# A nanobody against ribonuclease H from Araneus ventricosus

The nanobody covers a patch of β-strands and neighbouring loops on ribonuclease H from Araneus ventricosus. The strands present aliphatic, aromatic and histidine side chains, bordered by the target's N-terminus, a glycine turn and a loop leading into a helix.

Target sequence: MNPIFIYYTDGSKTDGRTGCGIALFRGGEEIKTLSIRLNNDSSVFMAEAYAIKIALLEAQSLNDSTIPVHIFTDSMSVLKSLEAVNDRFQIITDIKTISENLNCSFHWIKAHVGTHGNERADILAKEATYKDDVDVFLGTP

Starting nanobody: QVQLVESGGGLVQAGGSLRLSCAASGSISTIYIMGWYRQAPGKQRELVAAITDGGDTEYADSVKGRFTLSRDNAKNTVYLQMNSLKPEDTAVYYCNVIGNREYWGQGTQVTVSS

This is the structural model for those sequences.
């Protein structure tokens, strides 16, 4: 009997400060959160993609590739990039590579309409933008 | 606009069975996860069972072997067959649907008497 892991991910940029939020749900409960401050020249696209990458790396650490993992994002642009044959950004290639050995699915979800997990990820991303220190330095496009 | 129509709750004696159903109606969108949560008085709401569009299921430990969740994707309907009911299953059962956003039903009371 495999649990179902649900990740909500979001990126945010506030006053030039960029952050990621990730919330993991299992059995209907929030069991892990991450709030990651990125370098200021990171775009919202990169923040949203990075949040997804981190969710995948967390899922990979579970040591059971048969566990269903569902990743929700409100970024249609990242999802469309994941569907494209040719990758314009290394982070999209990274996501595809990590996902090859996982039982994972990517889903679009509408922002700001009361979906609890998406609201949690949004709060975490915004909290990350207020951190003084950069947690992760992403390369420039 | 999506609306959830729940049915099948009620009063039943211990050892009995009930079948809950929840139909999602309204705007057509992809629905990824459907399931049931329950909340007994004075307790936090807990997951009972969930099913993905790919057919993967999860059950709370307290209901495994007694409850069976099934899904009709063409009708956007989820069914919870509850067998061997116990008084501790008494709760309000809420349908939950996750698609382009999350939807909750109004809840249906299940009462299991001794």
């Amino acid at each position: 009997m495999n649990p179902i892991f649900i990740y909500y991910t979001d990126g945010s940029k506030t006053d030039g400060r960029t952050g990621c939020g990730i919330a993991l749900f299992r059995g209907g409960e929030e069991i892990k959160t991450l709030s990651i401050r990125l370098n200021n020249d990171s775009s919202v696209f990169m923040a949203e993609a990075y949040a997804i990458k981190i969710a995948l790396l967390e899922a990979q650490s579970l040591n059971d590739s048969t566990i269903p993992v569902h990743i929700f994002t409100d970024s249609m642009s990242v999802l469309k990039s994941l569907e494209a044959v040719n990758d314009r950004f290394q982070i999209i290639t990274d996501i595809k590579t990590i996902s090859e050995n996982l039982n994972c699915s990517f889903h679009w979800i509408k922002a700001h309409v009361g979906t609890h997990g998406n609201e949690r990820a949004d709060i975490l991303a915004k909290e990350a933008t207020y951190k003084d220190d950069v947690d992760v330095f992403l390369g420039t496009p | 606009q999506v609306q959830l129509v729940e049915s099948g709750g009620g009063l039943v004696q211990a050892g009995g069975s009930l079948r809950l159903s929840c139909a999602a109606s309204g705007s057509i969108s992809t629905i990824y996860i459907m399931g049931w949560y329950r909340q007994a008085p004075g307790k936090q709401r807990e997951l009972v069972a969930a099913i993905t569009d790919g057919g993967d299921t999860e059950y709370a430990d307290s209901v495994k072997g007694r409850f069976t969740l099934s899904r009709d994707n063409a009708k956007n309907t989820v069914y919870l067959q509850m067998n061997s009911l116990k008084p501790e299953d008494t709760a309000v059962y809420y349908c939950n649907v996750i698609g382009n956003r999350e939807y909750w039903g109004q809840g249906t009371q299940v009462t299991v008497s001794s």

Every structure here is a prediction, and every outcome is computed from those models rather than measured. Numbering is sequential along each chain and follows no antibody scheme.

At the start, CDR1 lies against target Ile6, Phe72 and His107, while CDR2 covers the N-terminus, Pro68 and His70. CDR3 runs from target Phe72 along the stretch between Trp108 and His116, and the binder's framework residues Tyr37 and Leu47 rest on the glycine turn. Each mutant is made from, and compared with, the best design so far, called the template.

## p.Glu58Met + p.Tyr59Trp + p.Arg101Leu

The mutant p.Glu58Met + p.Tyr59Trp + p.Arg101Leu scores far below the starting design. In the template's CDR2, Glu58 lies against target Pro3 and Ile4 and hydrogen-bonds to the Ile4 backbone, while Tyr59 touches target Met1. In CDR3, Arg101 rests on target Val113. The mutant cannot be placed reliably, and the loss cannot be assigned to any one mutation.

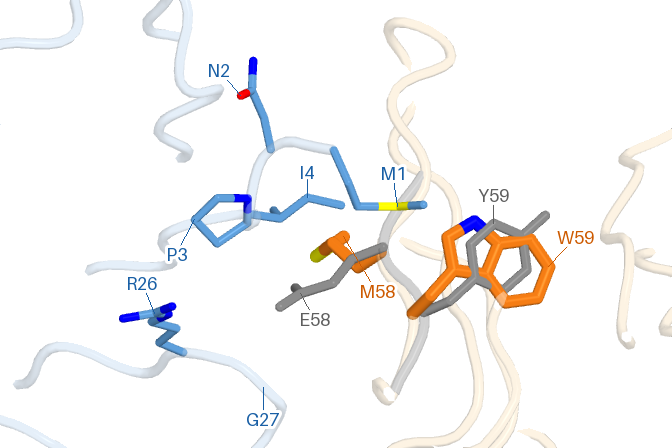
Binder p.Glu58Met + p.Tyr59Trp laid onto the template's pose, with old side chains gray, new ones orange, and target Met1 to Ile4, Arg26 and Gly27 blue. Each close-up shows one of several predicted models, with close polar atoms joined by dashes; the description keeps to bonds found in a majority of the models.

## p.Asp56Gly

With p.Asp56Gly in CDR2, predicted binding is sharply reduced. The aspartate sits against target Pro68, whereas the mutant has no dependable pose. Glycine removes the side chain and frees the backbone, either of which could unsettle the loop.

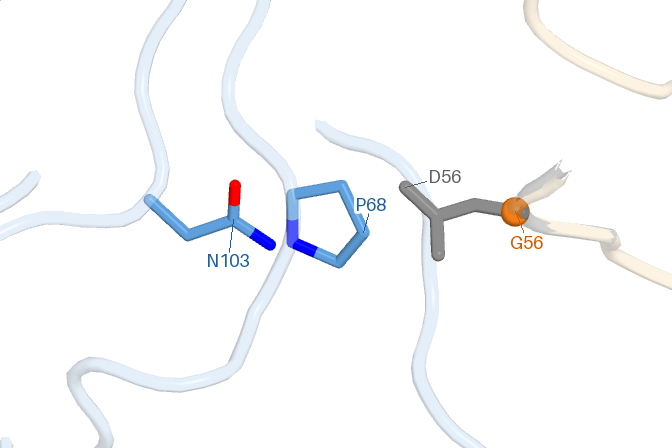
Binder p.Asp56Gly superposed on the template's pose, near target Pro68 and Asn103.

## p.Ile33Glu

The CDR1 mutation p.Ile33Glu makes the modelled interaction weaker. Isoleucine covers target Ile6 and Phe72. Glutamate keeps Phe72 and gains a hydrogen bond to target His107, but loses Ile6, and the nanobody sits differently. The new bond probably cannot repay the cost of putting a charge on a hydrophobic patch.

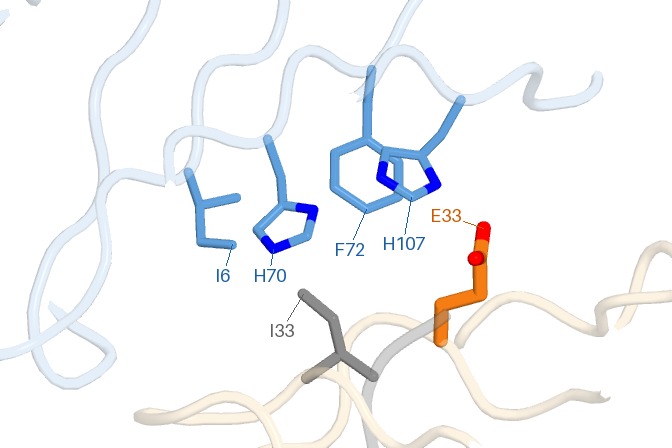
Binder p.Ile33Glu with target Ile6, His70, Phe72 and His107.

## p.Gly54Lys

For p.Gly54Lys the predicted effect is positive, and this mutant becomes the template. The CDR2 glycine has no persistent partner, whereas lysine reaches a target strand and hydrogen-bonds to Ser105. A long side chain ending in a donor plausibly extends the interface without sacrificing an existing contact.

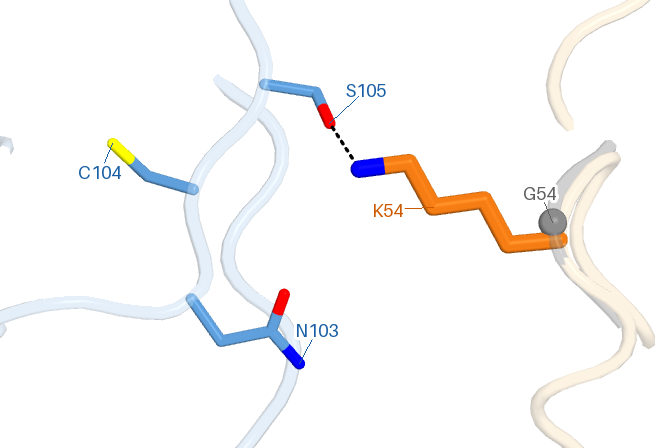
Binder p.Gly54Lys beside target Asn103, Cys104 and Ser105.

## p.Arg101Gly

The CDR3 mutant p.Arg101Gly scores below the template. Arginine leans on target Val113, although its charge lies close to that of target Lys110. Glycine removes that repulsion but only grazes target Ile109 and Thr115. The lost packing, or a looser loop, seems to outweigh any electrostatic relief.

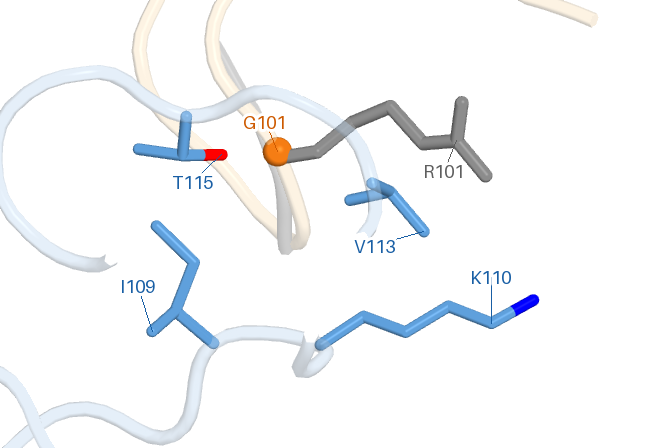
Binder p.Arg101Gly with target Ile109, Lys110, Val113 and Thr115.

## p.Ile98Val

Predicted binding is essentially unchanged by p.Ile98Val, so the template keeps isoleucine. Both β-branched side chains meet target Phe72 from CDR3, which suggests that the extra carbon of isoleucine adds little.

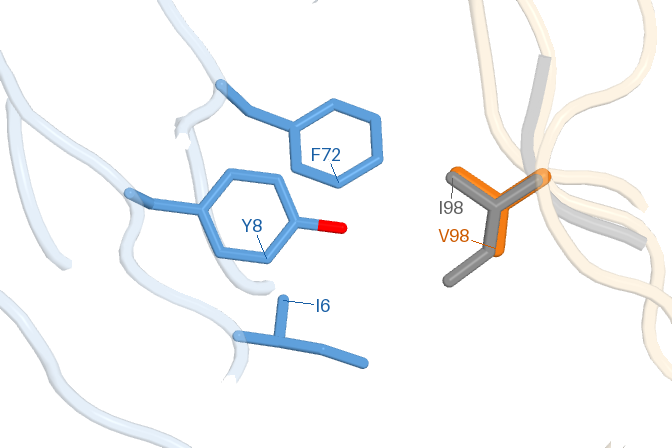
Binder p.Ile98Val with target Ile6, Tyr8 and Phe72.

## p.Glu58Tyr

With p.Glu58Tyr, the modelled interaction gets much weaker. Glutamate fits against target Pro3 and Ile4 and bonds to the Ile4 backbone, while the tyrosine mutant finds no convincing placement. A rigid ring may be unable to reproduce that close polar fit at the target's N-terminus.

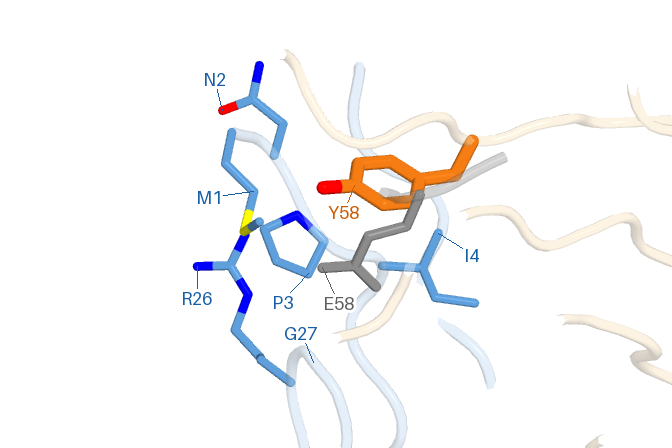
Binder p.Glu58Tyr with target Met1 to Ile4, Arg26 and Gly27.

## p.Lys54Asn

The mutation p.Lys54Asn has a negative predicted effect. Lysine's hydrogen bond to target Ser105 disappears, and asparagine, like the original glycine, makes no lasting contact. Asparagine can also donate hydrogen bonds, so what it lacks is probably reach, or perhaps charge.

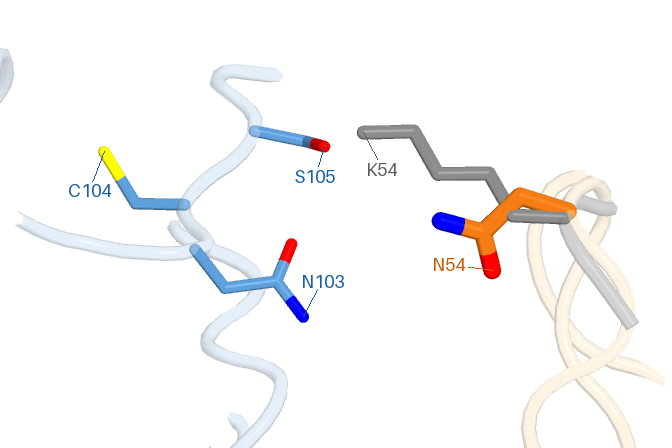
Binder p.Lys54Asn near target Asn103, Cys104 and Ser105.

## p.Thr52Ala

In CDR2, p.Thr52Ala scores about level with the template and is not carried forward. Threonine contacts target Ile4 and His70, whereas alanine merely brushes His70. That packing apparently contributes little, a reminder that a visible contact need not be an important one.

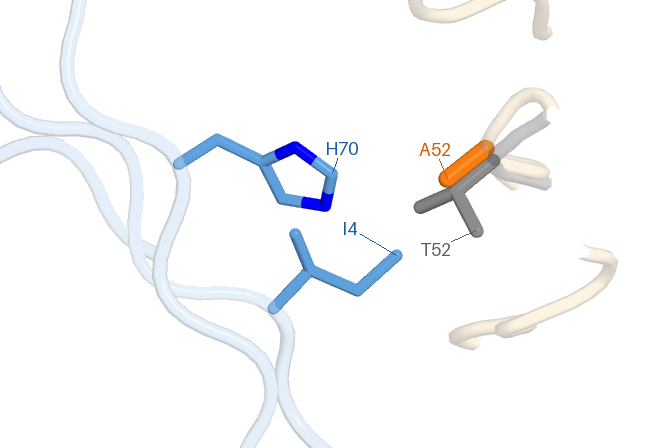
Binder p.Thr52Ala with target Ile4 and His70.

## p.Thr57Tyr

The predicted effect of p.Thr57Tyr is neutral, and threonine stays. This CDR2 residue only skims target Met1, Asn2 and Ile4, and tyrosine is similarly loose against Asn2 and Ile4. The ring seems to be tolerated at the rim without finding anything to grip.

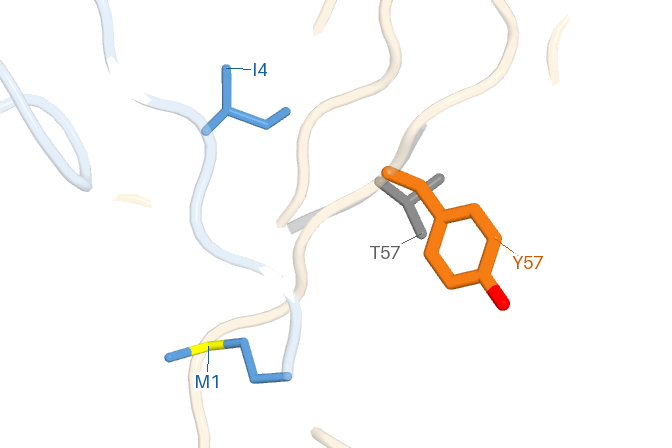
Binder p.Thr57Tyr near target Met1 and Ile4.

## p.Tyr32Trp

Predicted binding is improved by p.Tyr32Trp, which joins Lys54 in the template. Both CDR1 aromatics lie against target Phe72 and His107, and the broader indole may cover those rings more fully. The gain comes even though binder Lys54 loses its hydrogen bond to target Ser105 in this model.

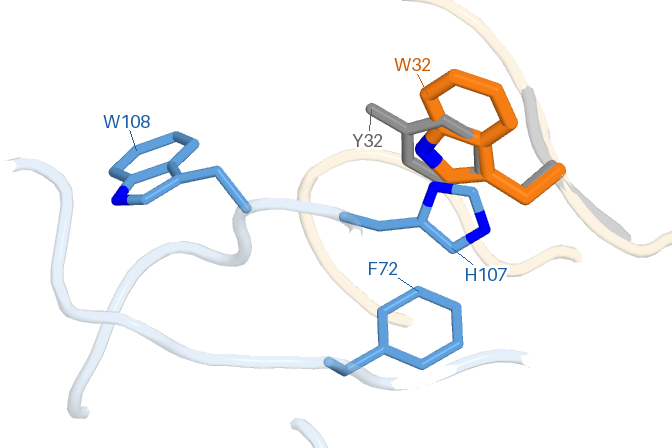
Binder p.Tyr32Trp with target Phe72, His107 and Trp108.

## p.Asp53Asn

The CDR2 mutant p.Asp53Asn scores below the template. Either side chain makes only glancing contact with target His70. Elsewhere, binder Lys54 regains target Ser105 and binder Asp56 meets target Ile4, while framework Tyr37 leaves target Gly28. These mixed shifts do not clearly explain the result.

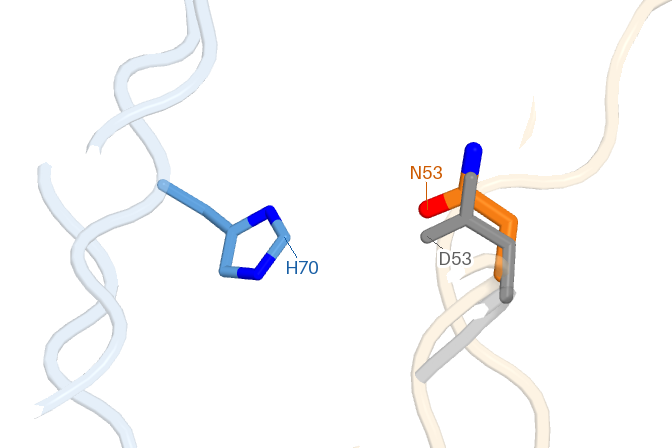
Binder p.Asp53Asn beside target His70.

## p.Glu102His

In CDR3, p.Glu102His has a strongly negative predicted effect. Glutamate lies against target Thr115, makes a backbone hydrogen bond with it, and also bonds to the backbone of target His116. Histidine yields no trustworthy pose. Target His116 sits where a helix begins, a setting that generally suits a carboxylate, and an imidazole is probably a poor substitute.

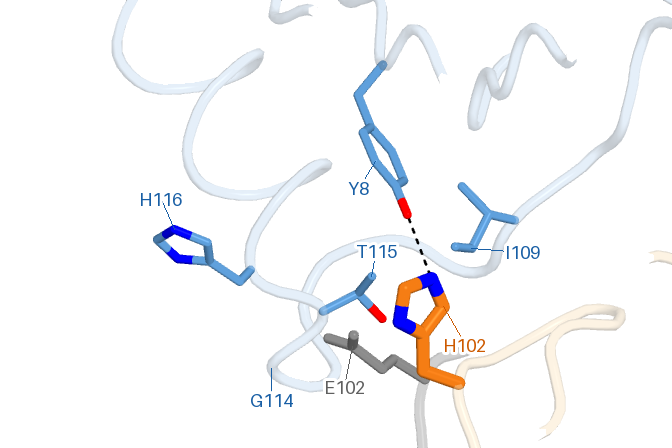
Binder p.Glu102His with target Tyr8, Ile109, Gly114, Thr115 and His116.

## p.Asn100Ser

The modelled interaction gets weaker with p.Asn100Ser. Both CDR3 residues contact target Trp108 and form a main-chain hydrogen bond with the backbone of target Lys110, and binder Lys54 even recovers its bond to target Ser105. Serine may cover less of the indole, but the contacts alone do not account for the drop.

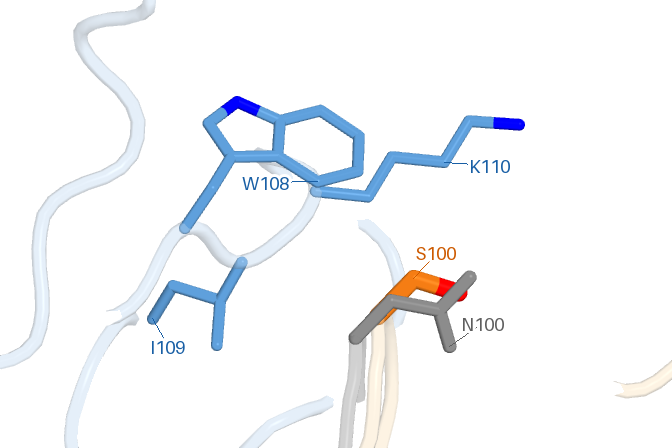
Binder p.Asn100Ser with target Trp108, Ile109 and Lys110.

## p.Ile98Phe

The mutant p.Ile98Phe scores far below the template. Isoleucine sits against target Phe72, but with phenylalanine the complex is no longer modelled with confidence. Since valine is tolerated here, the likely problem is a ring too bulky for the space.

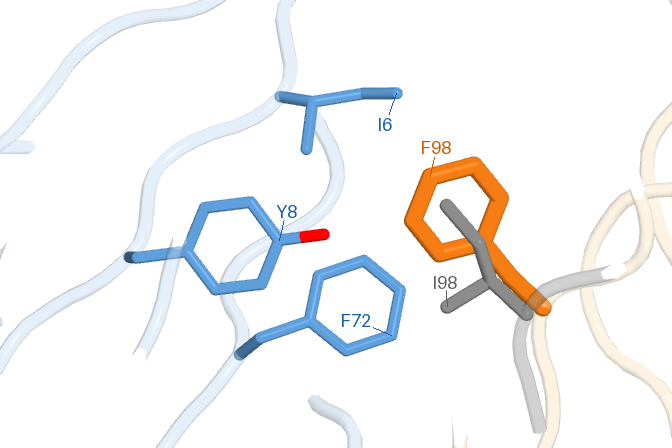
Binder p.Ile98Phe with target Ile6, Tyr8 and Phe72.

## p.Ile33Trp

Predicted binding is greatly reduced by p.Ile33Trp. The isoleucine nestles against target Ile6 and Phe72, and the mutant has no reliable placement. Taken with the glutamate result, this suggests that the site needs a side chain both nonpolar and compact, even though neighbouring binder position 32 accepts an indole.

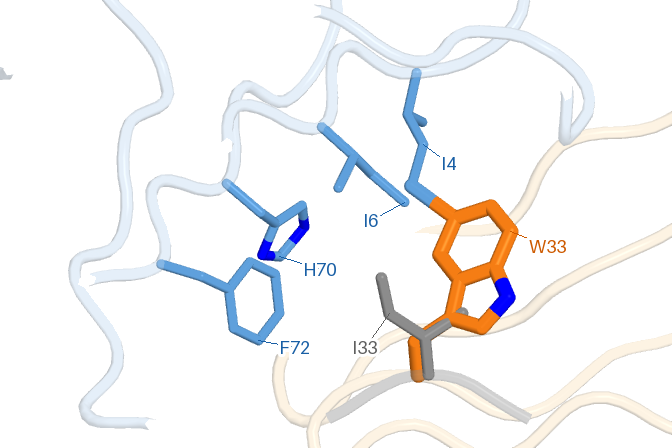
Binder p.Ile33Trp with target Ile4, Ile6, His70 and Phe72.

## p.Asp56Glu + p.Gly99Ala + p.Asn100Glu

With p.Asp56Glu + p.Gly99Ala + p.Asn100Glu, the modelled interaction gets stronger, and all three mutations enter the template. In CDR2, the longer Glu56 keeps the contact with target Pro68 and adds a hydrogen bond to target His70. In CDR3, Ala99 lightly touches target Trp108 and Ile109, as glycine does, but no longer grazes Phe72. Binder Glu100 preserves the packing against target Trp108 and the backbone pairing with Lys110, and the bond from binder Lys54 to target Ser105 returns.

The added hydrogen bonding, a stiffer CDR3 or an acid near target Lys110 could each help. No mutant isolates these mutations, so the credit belongs to the set.

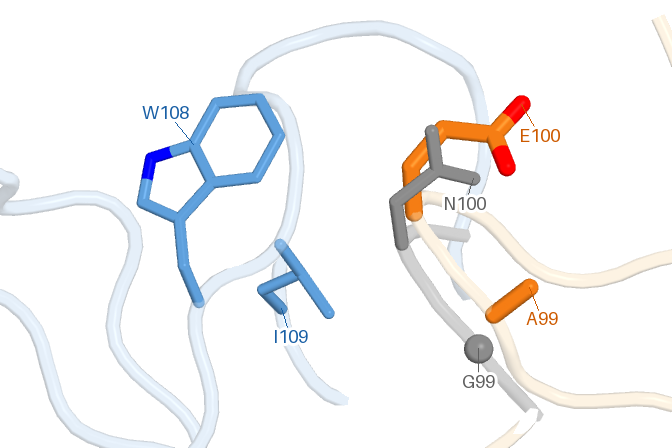
Binder p.Gly99Ala + p.Asn100Glu beside target Trp108 and Ile109.

## p.Glu58Trp

For p.Glu58Trp, the predicted effect is large and negative. In this template, Glu58 rests on target Ile4 and hydrogen-bonds to the backbone of target Gly27. Tryptophan, like tyrosine, leaves the pose uncertain, consistent with a site that prefers a slender acceptor able to approach the target's backbone.

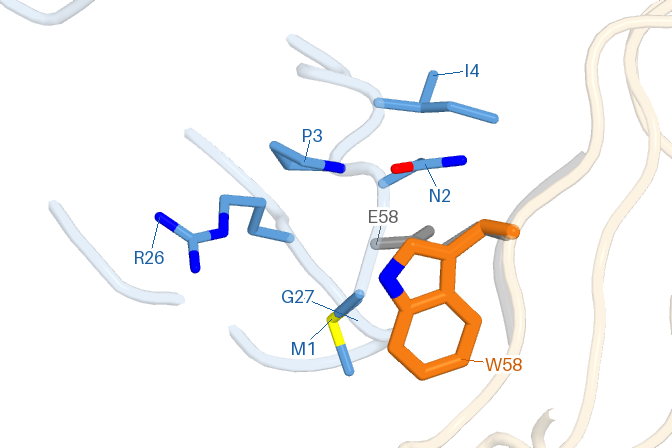
Binder p.Glu58Trp laid onto the template's pose, with target Met1 to Ile4, Arg26 and Gly27.

## The design with p.Tyr32Trp + p.Gly54Lys + p.Asp56Glu + p.Gly99Ala + p.Asn100Glu

The best design overall carries these five mutations. It scores far above the starting nanobody, and its interface is predicted with confidence.

Final sequence: QVQLVESGGGLVQAGGSLRLSCAASGSISTIWIMGWYRQAPGKQRELVAAITDKGETEYADSVKGRFTLSRDNAKNTVYLQMNSLKPEDTAVYYCNVIAEREYWGQGTQVTVSS

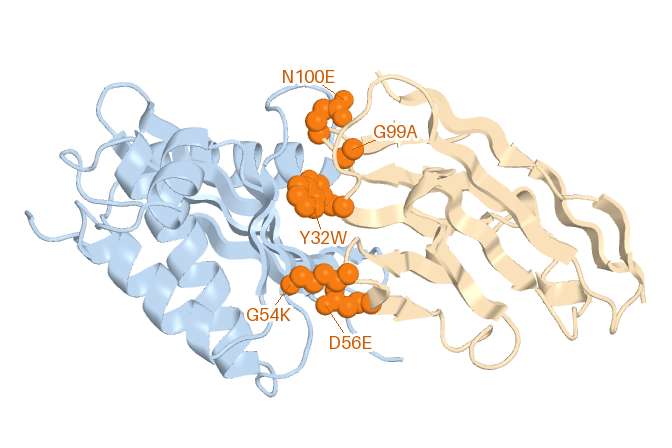
The whole final complex, with the target pale blue, the binder pale orange and side chains that differ from the start as orange spheres.

## What this target wants from a binder

Around target Phe72, the predictions favor hydrophobic side chains matched to the available space. That means a broad aromatic at binder position 32, also meeting target His107, and compact aliphatics alongside: isoleucine at 33, and isoleucine or valine at 98.

On either side, they favor glutamates at binder positions 58 and 102, both of which bond to the target's backbone. A long donor at binder position 54 suits target Ser105, although that bond comes and goes between models, and binder Arg101 supplies packing against target Val113. Binder Glu56, Ala99 and Glu100 are favored as a group. Binder positions 52 and 57 look more forgiving, though each is tested with only one replacement.

In the binder, the models argue against aromatic rings at 33, 58 and 98, an acid at 33, histidine at 102 and glycine at 56 or 101. They also disfavor asparagine at 53 or 54 and serine at 100, so even a mild change that keeps its local contacts can reduce predicted binding.